The site on this target, a BACON domain-containing protein from Chitinophaga cymbidii, is a patch of strands and loops with no charged side chain among its main contact residues. Small hydroxyl residues (Ser70, Ser98, Ser99, Thr101, Ser108, Thr110) sit among greasy ones (Val36, Phe71, Val73, Ile104, Val106), with Gln74 and Tyr112 adding polar groups. A binder has to cover the greasy spots without stranding the polar ones. Each effect on binding reported here, like each structure, is a computed judgment, drawn from how a structure prediction model rated the interface, and not a measurement.

Target sequence: MIFSACSKDKDKPSGGNHKVVFKAVGSAGTSISTVVYVDGGGENVTKTDLSGSTWESGELTFSSSVQAISFGVQATGPNASATMKVQIFVDGVMKKESSGTGTILVPSATYYF

The binder is a nanobody, numbered sequentially along its chain. Its CDR1 brought Ile31 onto the target's Thr110 and hydrogen-bonded the Asn33 side chain to the backbone of Val106. In CDR2, Tyr50 and Ala52 met Val106, Leu54 met Ser70, Phe71 and Ser108, Ile55 lay over Val36 to Gln74, and Ser57 and Tyr59 reached Gln74. In CDR3, Gly102 and Val105 met Ser98 and Ile104.

Starting binder sequence: QVQLQESGGGLEQAGDSLRLSCAASGLTSSINNSGWFRQAPGKEREFVAYIAWLIGSTYYTNSVKGRFTISRDNAKNTVYLQMNSLKPEDTAVYYCARAKEGGGVSYNEEDYYWGQGTQVTVSS

The predicted pose of the binder on its target:
Amino acid sequence: MIFSACSKDKDKPSGGNHKVVFKAVGSAGTSISTVVYVDGGGENVTKTDLSGSTWESGELTFSSSVQAISFGVQATGPNASATMKVQIFVDGVMKKESSGTGTILVPSATYYF
Amino acid sequence: QVQLQESGGGLEQAGDSLRLSCAASGLTSSINNSGWFRQAPGKEREFVAYIAWLIGSTYYTNSVKGRFTISRDNAKNTVYLQMNSLKPEDTAVYYCARAKEGGGVSYNEEDYYWGQGTQVTVSS
Repeated sequence: MIFSACSKDKDKPSGGNHKVVFKAVGSAGTSISTVVYVDGGGENVTKTDLSGSTWESGELTFSSSVQAISFGVQATGPNASATMKVQIFVDGVMKKESSGTGTILVPSATYYF
Repeated sequence: QVQLQESGGGLEQAGDSLRLSCAASGLTSSINNSGWFRQAPGKEREFVAYIAWLIGSTYYTNSVKGRFTISRDNAKNTVYLQMNSLKPEDTAVYYCARAKEGGGVSYNEEDYYWGQGTQVTVSS
């Protein structure tokens, strides 16, 4: 279905207004332990006891009334050159990316609609 | 332009406590991880404490664990370092740092905005 810029749905919070994906992408040997995502109108979500060098939320739906979204990662790197990127995709488009480097990796990003 | 202003340094005796503050202005709405570094005479600048803004986790160099606590006040855009059980080896200029990106602990000076430093001197 093609999205429309007009209609009464503009004034209504609905579950279909924004499709968001949070992604974490680490270099080889990084290990993610925790992720957090937080918005100005939604729940704080924390996922612990994670593993691996990548993680993603899958597709999440945010109402049009949400004004900001945030995503953060706690990970370790094997050496000073290790990297961890956090990415925020809104409606299929990357809107924010932030990076950390080193053995302690705590990158985070915030996007304002 | 980002400006960081440290305060709270001074002359203390071993075993005393001291609290450093670092107020920031000119920051945009972006999230910035924050930390404290120090430089003793004749030594390189070294990591002391770091706080990840969103996650809230804290990290300390081994020589200060259990004695120093980093914290923040988001409403005042201010970061604190509570220094308890001070030792003569804690004598240094302490620098506040705010990460330009939401990254990890880096020793690359270009990754941070820096304050001018505040002197802490601990006599035996």

## Trial 1: Ile55Tyr

The swap was Ile55Tyr, in CDR2. Ile55 rested against the target's Val36, Gly72, Val73 and Gln74. After Ile55Tyr, the binder is predicted to bind much more loosely, so the starting binder remained the running best. The model could not place Tyr55 with confidence, so there were no new contacts to read. A plausible reason is size: the tyrosine ring is much bulkier than isoleucine and brings a polar hydroxyl to a largely greasy contact.

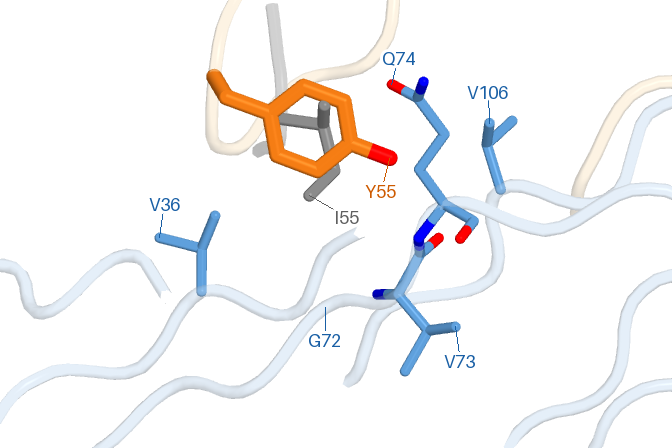
Close-up of Ile55Tyr, with the old side chain gray, the new one orange and the target's Val36, Gly72, Val73, Gln74 and Val106 blue. Only one of the repeated predictions is pictured each time, with dashes for its possible hydrogen bonds; the description keeps to bonds found in a majority of the models.

## Trial 2: Ile31Ser + Ile55Val

Two swaps came together: Ile31Ser in CDR1 and Ile55Val in CDR2. Ile31 packed against Thr110 of the target, and Ile55 covered Val36, Gly72, Val73 and Gln74. Carrying Ile31Ser + Ile55Val, the binder is probably stronger than the running best, and it became the new one. Ser31 now hydrogen-bonded to Ser108 through its backbone and to Thr110 through its side chain. Val55 kept Val36, Gly72 and Val73 but let go of Gln74, while the binder's Ser57 traded its hydrogen bond with Gln74 for simple packing. The serine hydroxyl probably suits Thr110 better than a greasy side chain did, though the pair cannot be separated here.

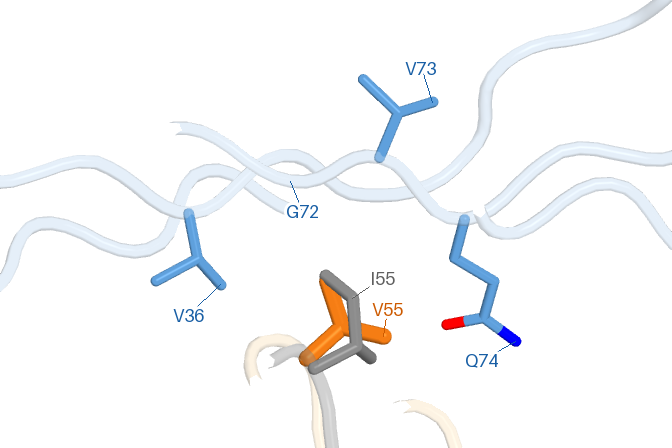
Close-up of Ile55Val with the target's Val36, Gly72, Val73 and Gln74.

## Trial 3: Tyr50Phe + Ser57Thr

Both swaps, Tyr50Phe and Ser57Thr, fell in CDR2. Tyr50 packed on the target's Val106, and Ser57 on Gln74. Modeling suggested that, upon Tyr50Phe + Ser57Thr, the binder lost affinity for the target, and the running best stood. Phe50 kept Val106, and Thr57 both packed on Gln74 and hydrogen-bonded to it. Elsewhere, the binder's Gly103 gained a backbone-to-backbone hydrogen bond with Ser99, while Ser31 lost its backbone hydrogen bond to Ser108. These contacts do not explain the loss: the swapped positions seem to touch the target at least as well as before.

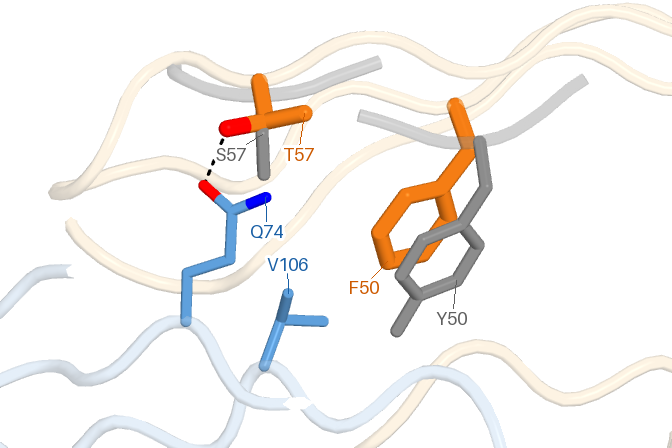
Close-up of Ser57Thr and Tyr50Phe with the target's Gln74 and Val106.

## Trial 4: Val55Ile + Gly103Glu

Val55Ile returned the starting residue to CDR2, and Gly103Glu put a negative charge into CDR3. Val55 packed on Val36, Gly72 and Val73, while Gly103 only grazed the target around Ser98 to Gly100, Val106 and Pro107. Predicted classification of the mutant Val55Ile + Gly103Glu: affinity-reducing. The running best was kept. Ile55 recovered Gln74 as a contact, and Ser57 again hydrogen-bonded to Gln74 instead of packing on it. Glu103 made only light contact with Ser98, Ser99 and Val106. One likely cost is a charge placed among uncharged neighbors with no partner to offset it, but the isoleucine may share the blame.

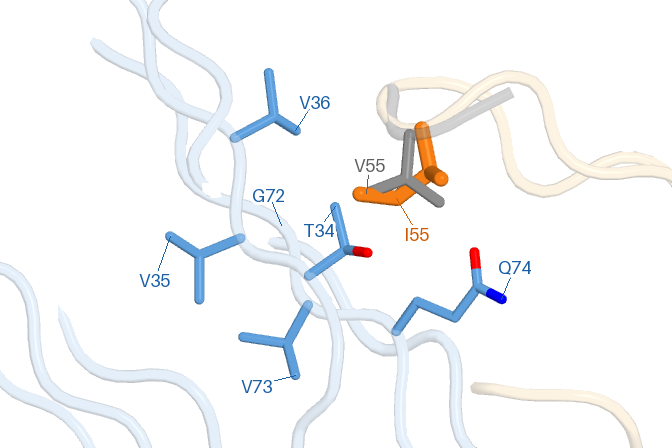
Close-up of Val55Ile with the target's Thr34, Val35, Val36, Gly72, Val73 and Gln74.

## Trial 5: Ser31Trp

This was a single swap in CDR1, Ser31Trp. Ser31 hydrogen-bonded to the target's Ser108 by its backbone and to Thr110 by its side chain. In comparison to the running best, the binder carrying Ser31Trp shows a predicted loss of affinity for the target, and it was set aside. Trp31 found no lasting contact, and Val55 exchanged Val36 for Gln74. The likely reason is that both hydrogen bonds at position 31 went, and the large ring made nothing in return.

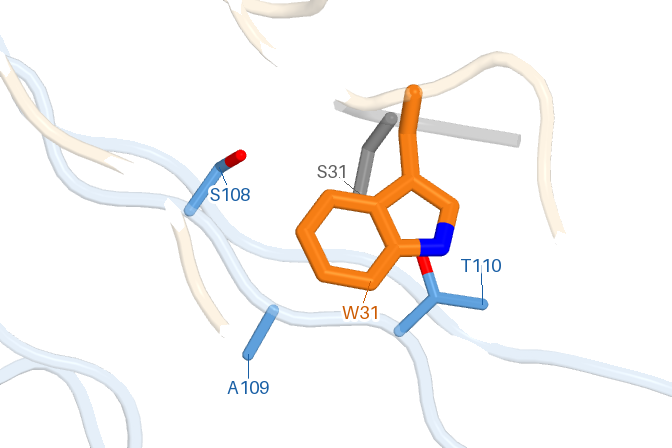
Close-up of Ser31Trp with the target's Ser108, Ala109 and Thr110.

## Trial 6: Thr28Phe + Leu54Tyr

Thr28Phe in CDR1 was joined by Leu54Tyr in CDR2. Thr28 made slight contact with the target's Tyr112, and Leu54 packed on Ser70 and Phe71. After Thr28Phe + Leu54Tyr, the binder is expected to bind far more loosely, so the running best was unchanged. Phe28 held no stable contact. Tyr54 touched more than leucine had: Val36, Tyr37, Ser70, Phe71, Gly72 and Ser108. Yet Ser31 lost its hydrogen bond to Thr110, Val55 lost Val36, and Ser57 lost Gln74. The larger Tyr54 may have crowded out its neighbors, though Phe28 could also have contributed.

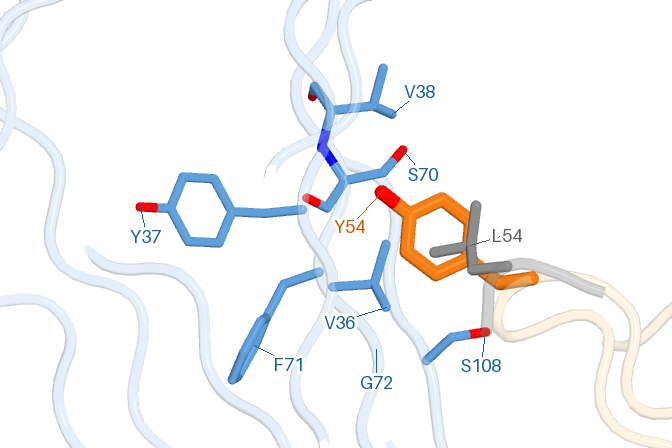
Close-up of Leu54Tyr with the target's Val36, Tyr37, Val38, Ser70, Phe71, Gly72 and Ser108.

## Trial 7: Ser31Ile + Gly103Arg

Ser31Ile restored the starting residue in CDR1, and Gly103Arg brought a positive charge to CDR3. Ser31 held its hydrogen bonds to Ser108 and Thr110; Gly103 lay only lightly against the target. Carrying Ser31Ile + Gly103Arg, the binder is probably weaker than the running best, which therefore stayed. Ile31 packed on Thr110 without hydrogen-bonding to it, and Arg103 skimmed Ser98, Ser99 and Pro107. Ser57 and Tyr59 both lost their contacts with Gln74. Isoleucine cannot replace the serine's side-chain hydrogen bond, which probably accounts for part of the loss; the arginine's share is unknown.

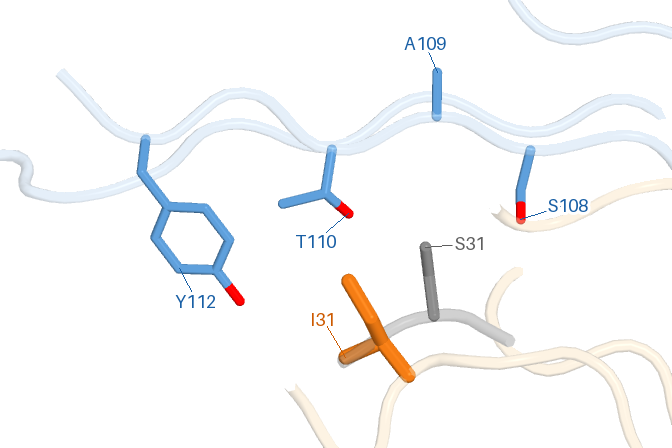
Close-up of Ser31Ile with the target's Ser108, Ala109, Thr110 and Tyr112.

## Trial 8: Asn33Trp

The only swap was Asn33Trp, in CDR1. The Asn33 side chain hydrogen-bonded to the backbone of the target's Val106. Modeling suggested that, upon Asn33Trp, the binder lost a great deal of affinity for the target, and the running best held. Trp33 could not be placed reliably. Tryptophan is far larger than asparagine and lacks its amide, so it probably could neither fit the same space nor keep that hydrogen bond.

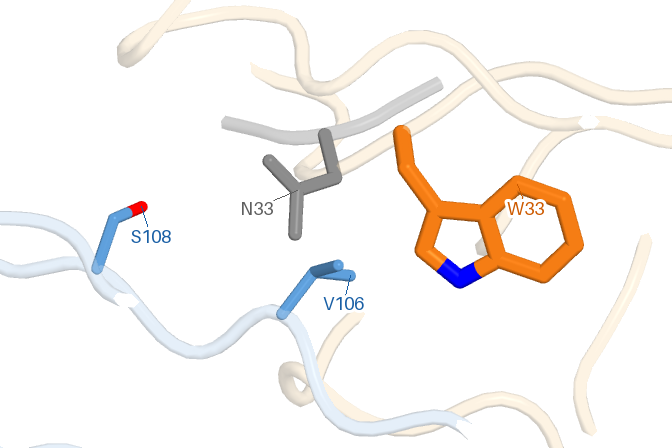
Close-up of Asn33Trp with the target's Val106 and Ser108.

## Trial 9: Asn33Phe + Leu54Tyr

Asn33Phe in CDR1 was paired with Leu54Tyr in CDR2. Asn33 supplied the hydrogen bond to the Val106 backbone, and Leu54 the packing on Ser70 and Phe71. Predicted classification of the mutant Asn33Phe + Leu54Tyr: strongly affinity-reducing. The running best carried on. Neither new side chain had a trustworthy position. Phenylalanine cannot make asparagine's side-chain hydrogen bond, a likely cost, but Tyr54 may have done as much harm.

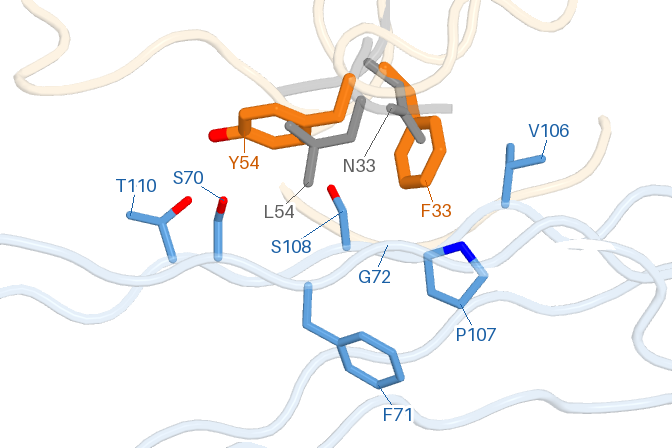
Close-up of Leu54Tyr and Asn33Phe, the variant laid onto the earlier design's pose, with the target's Ser70, Phe71, Gly72, Val106, Pro107, Ser108 and Thr110.

## Trial 10: Ser57Ala

Ser57Ala trimmed a hydroxyl from CDR2. Ser57 packed on the target's Gln74 without hydrogen-bonding to it. In comparison to the running best, the binder carrying Ser57Ala shows a predicted gain in affinity for the target, and it took over as the running best. Ala57 still packed on Gln74, and Val55 now reached Gln74 too. Gly103 gained backbone-to-backbone hydrogen bonds with Ser99 and Val106, while Tyr50 lost Val106. Since the serine hydroxyl had no hydrogen bond to the target, removing it probably cost little and spared a polar group from being buried.

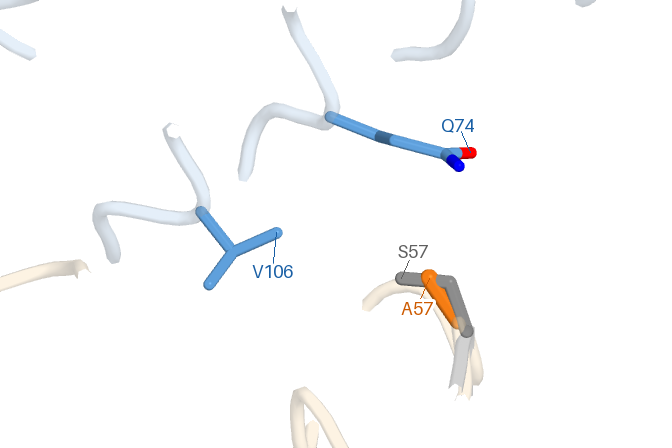
Close-up of Ser57Ala with the target's Gln74 and Val106.

## Trial 11: Ser31Phe + Gly102Ala

Ser31Phe changed CDR1 and Gly102Ala changed CDR3. Ser31 hydrogen-bonded to Ser108 and Thr110, while Gly102 lay lightly against Ser98, Ser99 and Pro107. After Ser31Phe + Gly102Ala, the binder is predicted to have a looser hold on the target, and the running best was retained. Phe31 packed on Thr110, Ala102 packed on Ser108 and formed a backbone-to-backbone hydrogen bond with it, and Leu54 gained Val36. Against that, Gly103 lost both of its backbone hydrogen bonds. Phenylalanine has no hydroxyl to offer Thr110, a probable part of the cost, but the two swaps remain entangled.

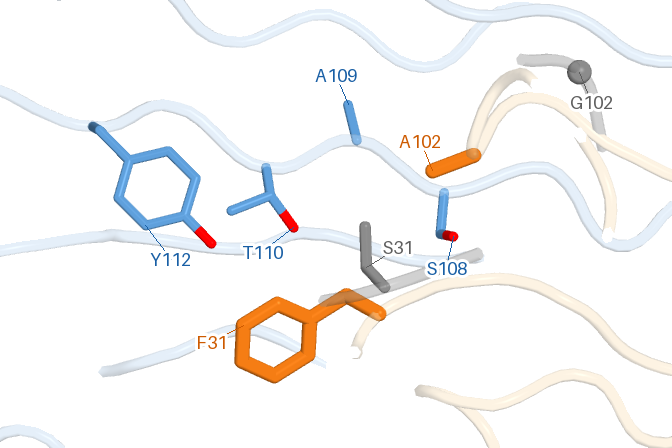
Close-up of Gly102Ala and Ser31Phe, the old binder laid onto the new pose, with the target's Ser108, Ala109, Thr110 and Tyr112.

## Trial 12: Tyr59His

Tyr59His was a lone swap in CDR2. Tyr59 packed on both Ile104 and Val106 of the target. Carrying Tyr59His, the binder is probably weaker than the running best, which was left as it stood. His59 kept Ile104 but lost Val106. Histidine's ring is smaller and more polar than tyrosine's, so it probably covers this greasy pair less well.

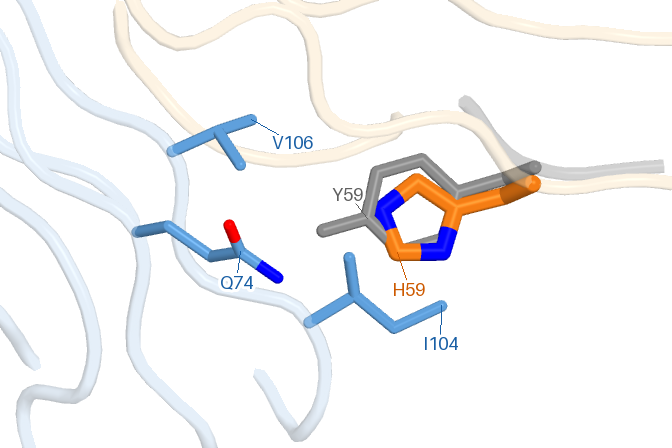
Close-up of Tyr59His with the target's Gln74, Ile104 and Val106.

## Trial 13: Leu54Met + Tyr59Val

Two CDR2 swaps were made, Leu54Met and Tyr59Val. Leu54 packed on Ser70 and Phe71, and Tyr59 on Ile104 and Val106. Modeling suggested that, upon Leu54Met + Tyr59Val, the binder lost much of its affinity for the target, and the running best persisted. Neither new residue was placed with any certainty. Valine is much smaller than tyrosine and has no ring, so it probably left Ile104 and Val106 poorly covered; what methionine did cannot be told.

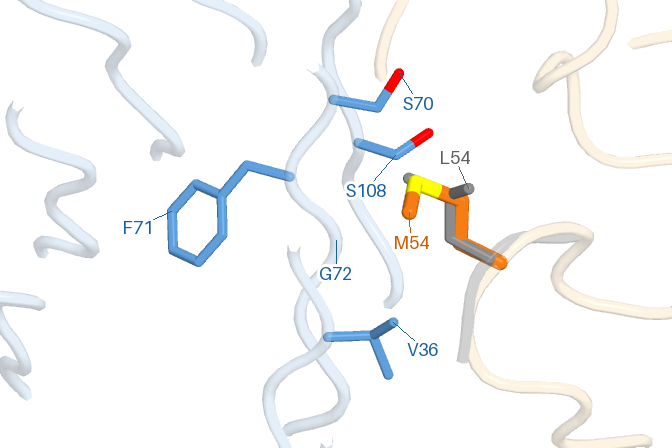
Close-up of Leu54Met with the target's Val36, Ser70, Phe71, Gly72 and Ser108.

## Trial 14: Leu54Tyr

Here Leu54Tyr was made alone. Leu54 still packed on the target's Ser70 and Phe71. Predicted classification of the mutant Leu54Tyr: strongly affinity-reducing. The running best did not change. Tyr54 had no dependable position. With no partner swap to blame, tyrosine itself appears unsuited to position 54, probably because it is larger and more polar than leucine.

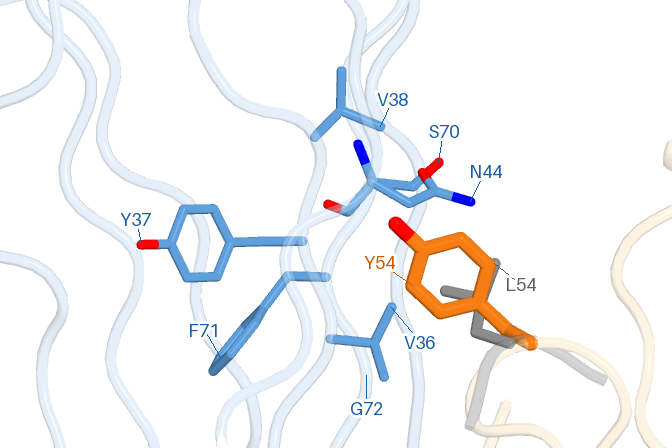
Close-up of Leu54Tyr with the target's Val36, Tyr37, Val38, Asn44, Ser70, Phe71 and Gly72.

## Trial 15: Val105Phe

Val105Phe enlarged a CDR3 side chain. Val105 made only faint contact with the target's Ile104. In comparison to the running best, the binder carrying Val105Phe shows a predicted gain in affinity for the target, and it became the running best. Phe105 packed firmly on Ile104. This came despite the loss of Ser31's backbone hydrogen bond to Ser108 and Gly103's two backbone hydrogen bonds. The larger aromatic ring probably covers greasy Ile104 better than valine could.

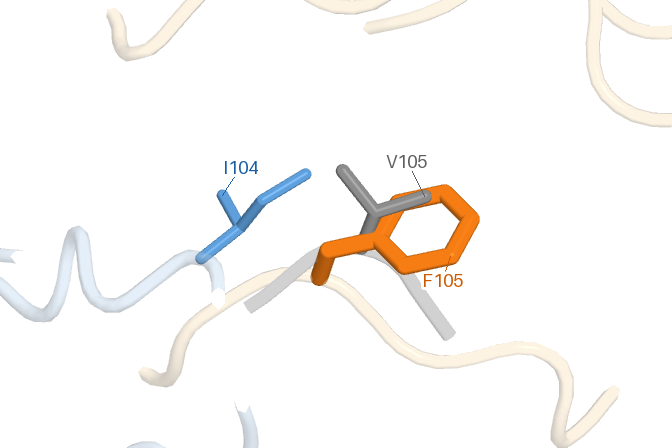
Close-up of Val105Phe with the target's Ile104.

## Trial 16: Val55Arg + Tyr59Phe

Val55Arg and Tyr59Phe both altered CDR2. Val55 packed on Val36, Gly72, Val73 and Gln74; Tyr59 hydrogen-bonded to Gln74 and packed on Ile104 and Val106. After Val55Arg + Tyr59Phe, the binder is predicted to bind much more loosely, and the running best was not replaced. Neither side chain settled into a credible position. Arginine's charge is probably a poor match for Val36 and Val73, though Phe59, lacking the hydroxyl, may have added to the loss.

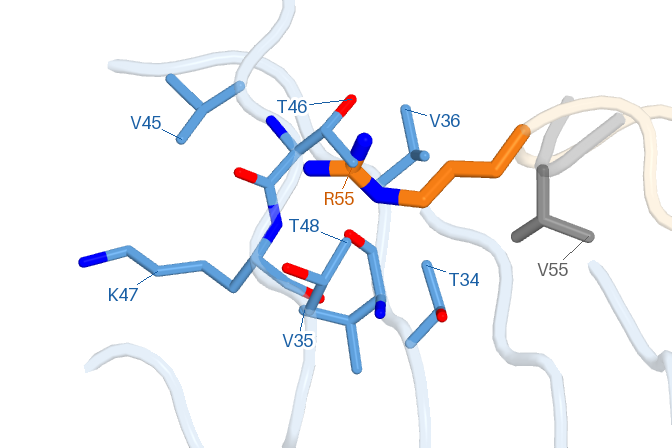
Close-up of Val55Arg, the variant laid onto the earlier design's pose, with the target's Thr34, Val35, Val36, Val45, Thr46, Lys47 and Thr48.

## The best binder

The overall best was the binder from trial 15, carrying Ile31Ser + Ile55Val + Ser57Ala + Val105Phe. It is predicted to bind far better than the start, with moderate confidence in its modelled interface.

Final binder sequence: QVQLQESGGGLEQAGDSLRLSCAASGLTSSSNNSGWFRQAPGKEREFVAYIAWLVGATYYTNSVKGRFTISRDNAKNTVYLQMNSLKPEDTAVYYCARAKEGGGFSYNEEDYYWGQGTQVTVSS

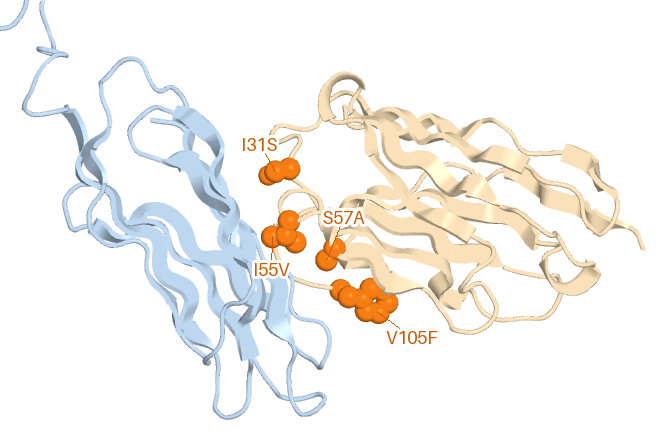
The whole final complex, target pale blue and binder pale orange, with the side chains that differ from the start as orange spheres.

## What this target wants from a binder

The predictions favor a compact, mostly greasy CDR2. Position 55 wants a branched aliphatic side chain over Val36 to Gln74: tyrosine alone was predicted to be very damaging, and arginine was too, in company. Valine looks at least as good as isoleucine, though the two were never compared alone. Position 54 wants leucine on Ser70 and Phe71, not tyrosine. Position 57 favors small alanine beside Gln74, and position 59 favors tyrosine over Ile104 and Val106, with histidine predicted to be weaker.

In CDR1, serine at 31 suits Thr110. Tryptophan there was predicted to be worse by itself, while isoleucine and phenylalanine were judged only alongside other swaps. Asn33 should stay for its hydrogen bond to the Val106 backbone; tryptophan in its place was heavily penalized. In CDR3, phenylalanine at 105 is favored against Ile104. Charge at 103 is best avoided, more tentatively, since glutamate and arginine were each tried only with a second swap. Above all, added bulk seems to pay only where the target has a greasy surface left to cover, as at Ile104.